The starting design was a 125-residue nanobody modelled against a bacterial putative peroxiredoxin, Bcp, which it gripped with its CDR2 and CDR3 loops. Every structure and effect described here was computed, and none was confirmed by experiment.

Target sequence: MLKPNDKAPDFALPNDDGAEISLKDFGRKTLIVYFYPKDNTPGCTLEASDFSALLDEFIKKNAVVIGISPDSPKSHQNFIQKHNLKHILLSDPDKKVASLYGAFGKKMMYGKEVMGIIRSTFVIQNGIILHAFYNVRAKAHAQFILDLL

Starting nanobody: QVQLVETGGGLVQTGGSLRLSCKASGRTDGINIMGWFRQAPGKERDFVAKIYWSNGFTTYADSVKGRFTISRDNASNMVYLLMNNLKPEDTAVYYCAAIDLGGSSRFTLDDLNYWGQGTQVTVSS

Numbering runs sequentially along each chain, not by an antibody scheme. Target residues are labelled as such, and all others are the binder's.

In CDR2, K50 formed a salt bridge with target D17, while Y52 hydrogen-bonded to target N15 and D17 and lay against target A19 and I21. F57 covered target D17 to A19, and N55 bonded to the backbone of target E20. In CDR3, L101 rested on target F26. S105, R106 and D111 held the target's N84 to H87 loop through hydrogen bonds and a salt bridge between D111 and target K86. Each new design was compared with the reference, the best design up to that point.

Carrying L101I/S105G, the binder was predicted to bind worse than the reference. I101 still met target F26, but G105 gave up serine's hydrogen bonds to the backbone of target K86 and H87. That lost attachment was the likelier cost.

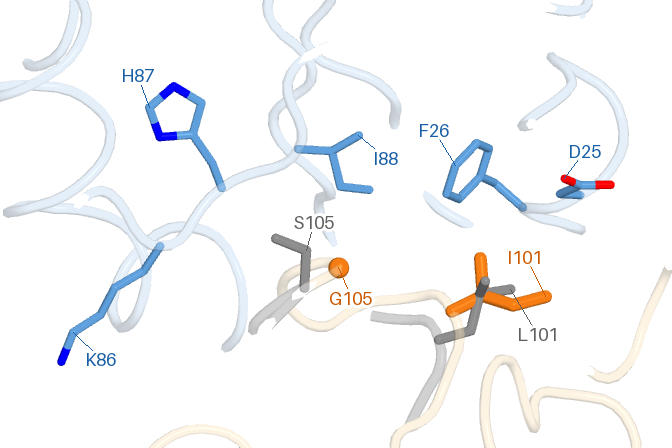
L101I/S105G beside target F26, K86 and H87, with old side chains gray, new ones orange and target residues blue. Only one of the repeated predictions is pictured each time, with dashes for its possible hydrogen bonds; the text counts only contacts that most of the models share.

Per the model, Y52Q/S105G lowered affinity sharply, and no reliable pose emerged. Because S105G had just appeared in a design that still docked, suspicion fell on Y52Q. Glutamine can hydrogen-bond, but lacks the broad ring that covered target A19 and I21.

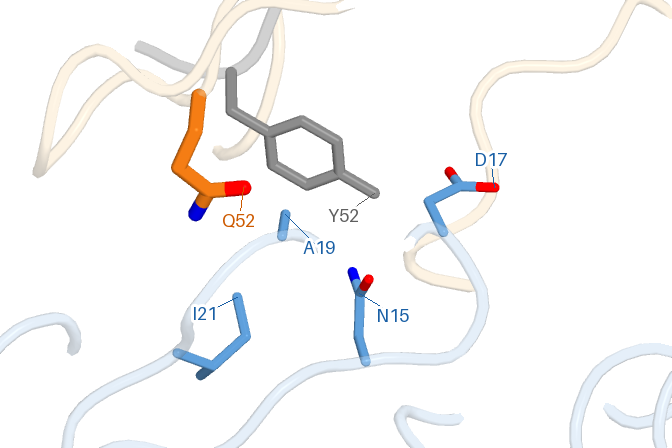
Y52Q with target N15, D17, A19 and I21.

K50Q/G102D sent predicted binding far below the reference, leaving the binder's placement uncertain. Neutral glutamine could not keep the salt bridge to target D17, and aspartate put a charge where glycine had skimmed target I59 and V64. Either could have been responsible.

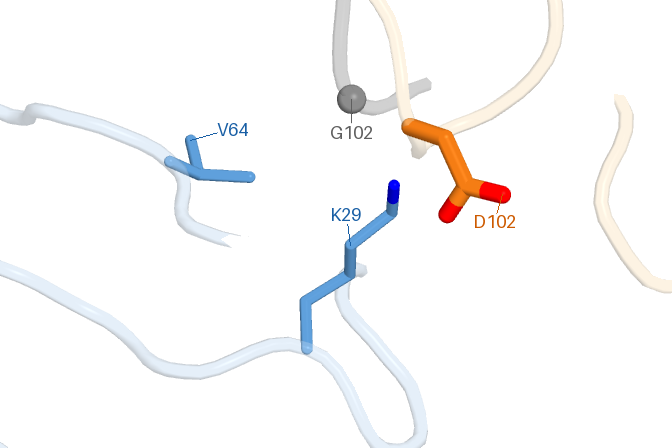
G102D with target K29 and V64.

For Y52F/S54R, the computed verdict was a large loss, again without a trustworthy pose. Phenylalanine lacks the hydroxyl that can bond to target N15 and D17. Arginine added bulk where serine had only grazed target D25, and the two effects could not be separated.

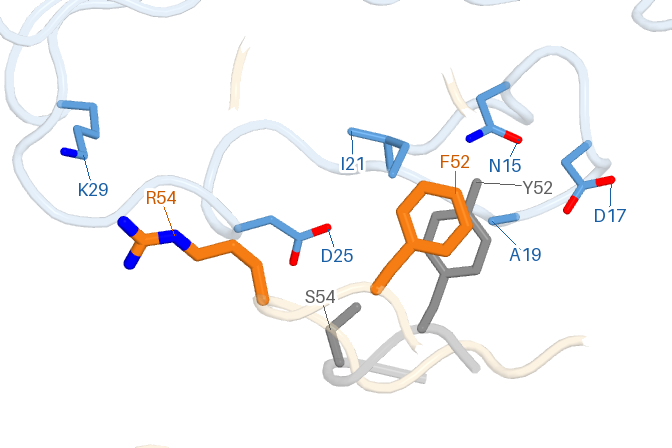
Y52F/S54R with target N15, D17, A19, I21 and D25.

Owing to F57I/S105Y, the modelled complex weakened greatly and had no dependable arrangement. Isoleucine replaced the flat ring over target D17 to A19, while tyrosine may have been too large for the spot where serine hugged the target backbone.

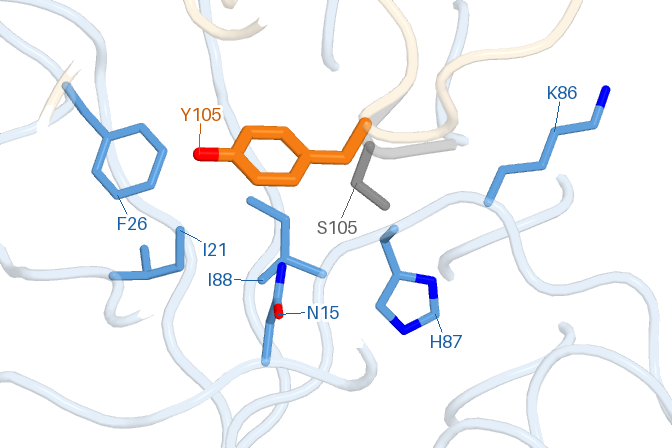
S105Y with target N15, K86, H87 and I88.

With G30D/G103Y, the binder was expected to bind better than the reference. Y103 packed against I59 on a target helix that glycine had hardly reached, plausibly burying more hydrophobic surface. D30, in CDR1, came just within reach of target K29, which now formed a salt bridge with D100, although L101 left target F26. This design became the reference.

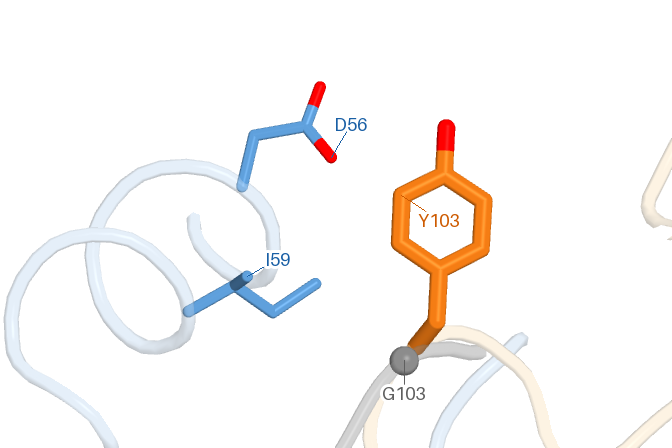
G103Y with target D56 and I59.

The model suggested that K50N/S105L cut affinity steeply. N50 lost the salt bridge to target D17, and L105 exchanged the bonds to target K86 and H87 for packing on target N15. The binder shifted, and Y52 lost some of its packing. Both designs that removed the charge of K50 had now fared badly, though each carried a second mutation.

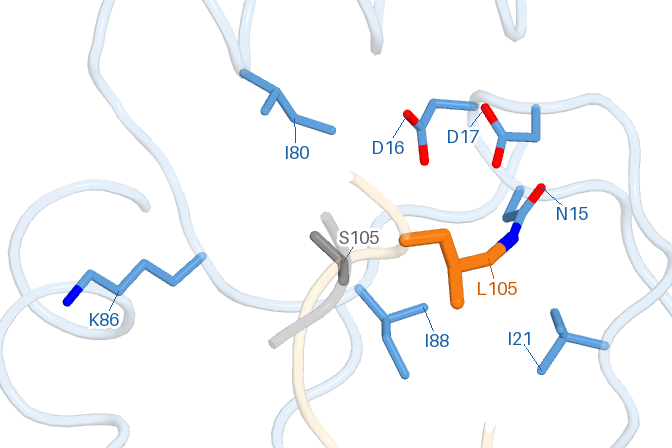
S105L with target N15, D17, K86 and I88.

F57S/L109P brought predicted binding down. Serine only brushed target A19, where phenylalanine had covered a stretch of the target's surface, and the pose moved. Position 109 made no lasting contact either way, so the missing ring was the more visible cause, though proline may also have constrained CDR3.

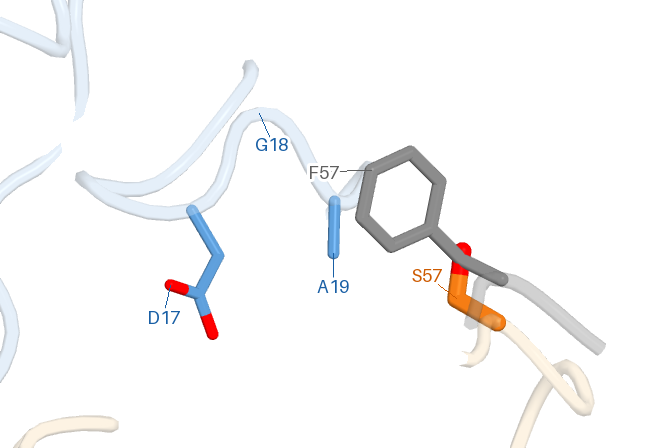
F57S with target D17, G18 and A19.

The modelled verdict on S104E/R106V was a heavy loss. In a shifted pose, E104 reached target I80, I88 and the backbone of target K86, but brought its negative charge close to target D16. V106 lost arginine's packing on target I80 and its hydrogen bond to target N84. Repulsion and a lost anchor probably outweighed the new contacts.

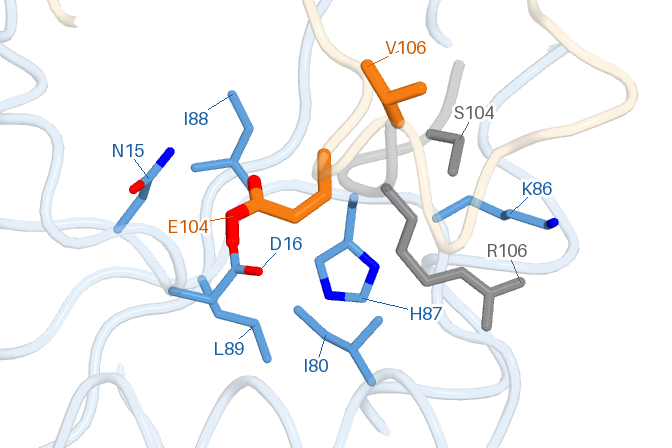
S104E/R106V with target D16, I80, K86 and I88, the old binder laid onto the new pose.

With I99R/S104N, the predicted complex strengthened. R99 came only into slight contact with target K86. N104, however, bonded to the backbone of target L85, K86 and H87 and packed on target I80, taking over from S105 at target K86. Its neutral amide appeared to suit exposed backbone without the repulsion glutamate had met. L101 also regained target F26, and Y103 extended to target L55. Both mutations were carried into the new reference.

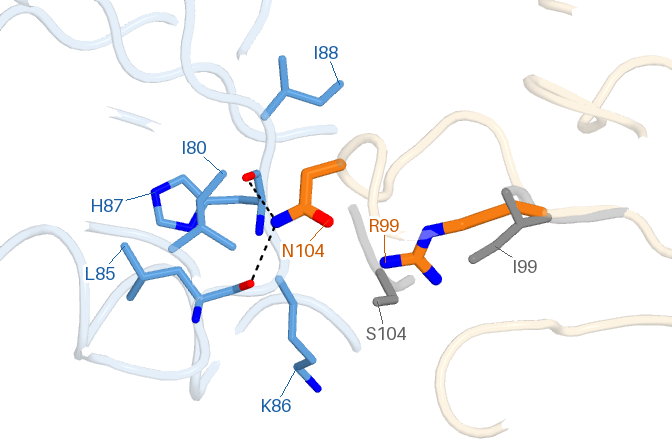
S104N/I99R with target I80, L85, K86 and H87, the old binder laid onto the new pose.

Bearing D30E/S105N, the binder was predicted to bind about as well as the reference. D30 had by now formed a salt bridge with target K29, and E30 preserved it. At position 105, a hydrogen bond to target D16 gave way to one with target D17. These looked like even trades, and the reference stayed.

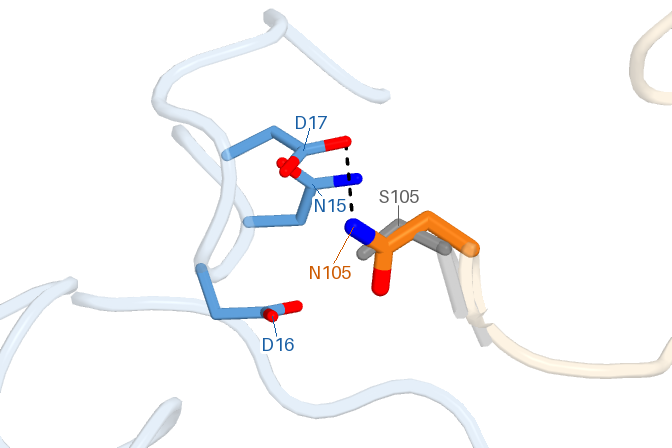
S105N with target N15, D16 and D17.

According to the model, F57G/L101F reduced affinity drastically. F101 kept leucine's contacts with target F26 and K29 and added target V64. G57, though, lost all steady contact, and Y52 no longer packed on target D17. As with serine and isoleucine, removing the ring at position 57 accompanied a loss.

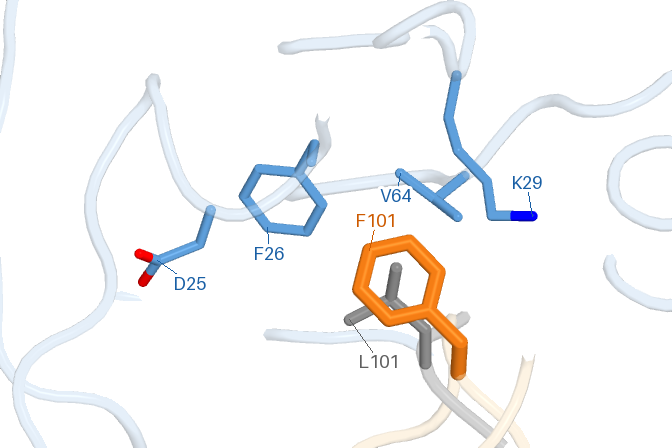
L101F with target F26, K29 and V64.

Y52F/R99P moved computed binding down. F52 packed on target A19 and I21 but made no hydrogen bonds to target N15 or D17, pointing to the value of the hydroxyl. Proline may have contributed by altering CDR3, since R106 also slipped off target I80.

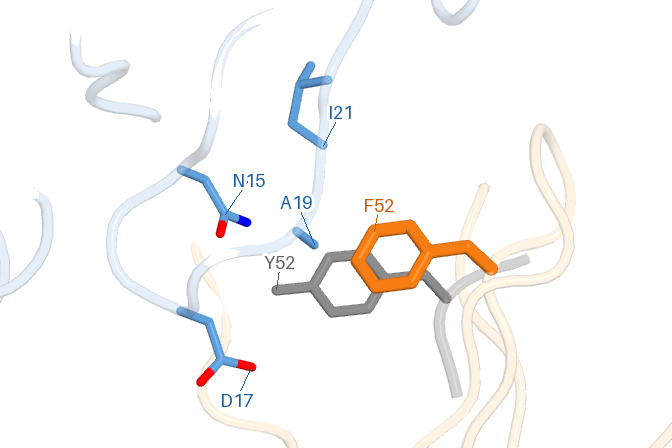
Y52F with target N15, D17, A19 and I21.

For L101Q/Y103M, the prediction was a loss. Q101 retained target F26 and K29 and added a bond to the backbone of target D25. M103 kept only target L55, surrendering tyrosine's packing on target I59 and its hydrogen bond to target D56. That helix seemed to prefer a ring with a polar tip.

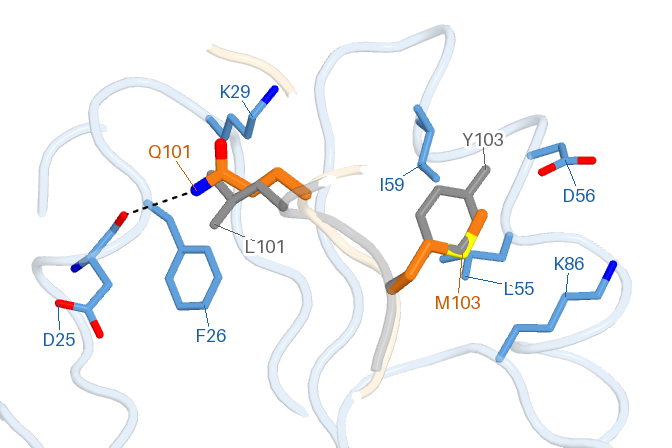
Y103M/L101Q with target D25, F26, L55, D56 and I59.

Owing to S105H/T108I, the modelled complex grew stronger, and this design became the reference. H105 hydrogen-bonded to target N15 in place of serine's contacts with target D16 and D17, and N104 moved from target I80 to I88. Position 108 had no steady contact before or after, while R99 and R106 now sat near the like charge of target K86. The contacts did not clearly explain the gain.

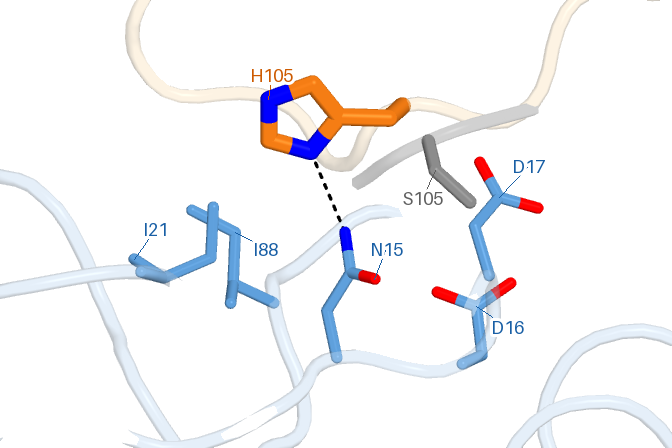
S105H with target N15, D16 and D17.

Carrying D30E/R106F, the binder was expected to bind far worse than the reference. E30 again kept the bridge to target K29. F106 packed on target I80 and Q81 but lost the hydrogen bond to target N84, and H105 turned from target N15 to D16. Since D30E had appeared in a neutral design, R106F was the likelier cause.

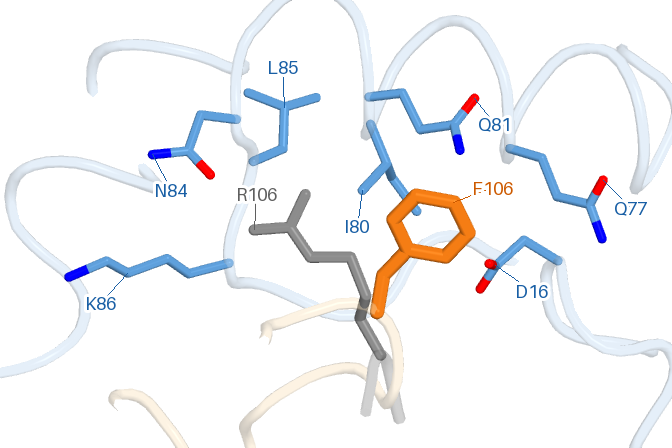
R106F with target I80, Q81, N84 and K86.

Per the model, N55K/G102F lowered affinity. K55 traded the backbone bond to target E20 for a salt bridge with target D25. F102 pressed against target K29, I59 and N62 to V64, which glycine had at most brushed. The added contacts left the decline unexplained, although R106 lost target I80 and the loop may have needed glycine's flexibility.

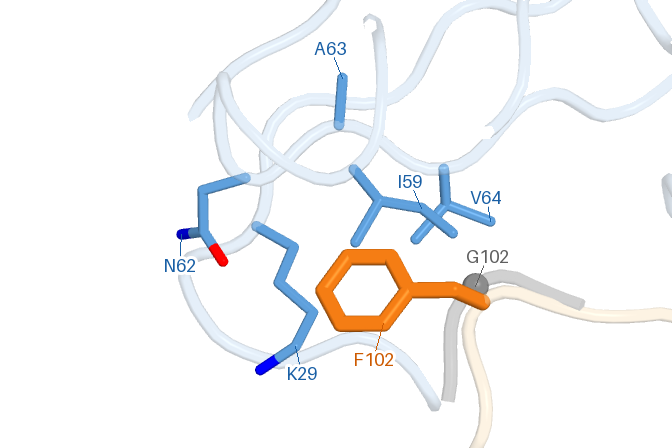
G102F with target K29, I59, N62, A63 and V64.

R99T/R106L put predicted binding far below the reference. Both mutations removed positive charge near target K86, but neither new residue held the target. The contacts of R106 with target I80 and N84 vanished, as did the bridge from D111 to target K86. Arginine's reach and hydrogen bonding apparently mattered more than the repulsion.

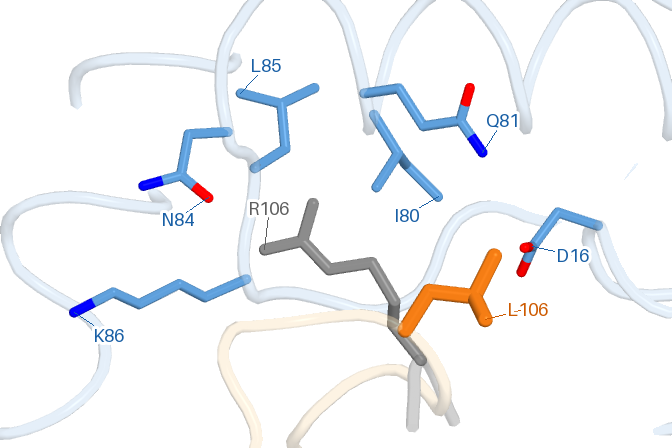
R106L with target I80, N84 and K86.

The best design overall therefore carried G30D/I99R/G103Y/S104N/S105H/T108I. It was predicted to bind far better than the start, with a confidently modelled interface.

Final nanobody: QVQLVETGGGLVQTGGSLRLSCKASGRTDDINIMGWFRQAPGKERDFVAKIYWSNGFTTYADSVKGRFTISRDNASNMVYLLMNNLKPEDTAVYYCAARDLGYNHRFILDDLNYWGQGTQVTVSS

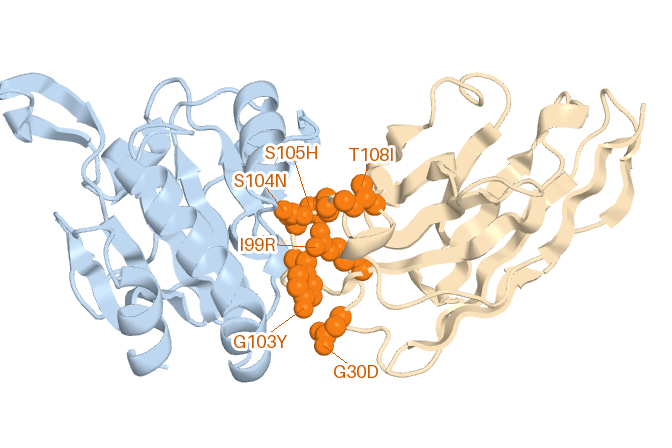
The final complex, with the target pale blue, the binder pale orange and side chains that differ from the start shown as orange spheres.

Because mutations came in pairs, preferences at single positions remain inferences. Around target N15 to I21, the predictions favor a positive K50 facing target D17, both the ring and hydroxyl of Y52, and an aromatic F57. On the target's N84 to H87 loop, they favor a neutral amide at 104 for backbone bonding, a long hydrogen-bonding arginine at 106, and D111 opposite target K86. With N104 present, position 105 accepts serine, asparagine or histidine, the last appearing in the best design. Elsewhere they favor tyrosine at 103 against target L55, D56 and I59, leucine at 101 on target F26, and either acidic residue at 30 near target K29. They argue against hydrophobic replacements at 106, negative charge at 104, replacing G102, and giving up established hydrogen bonds merely to add packing.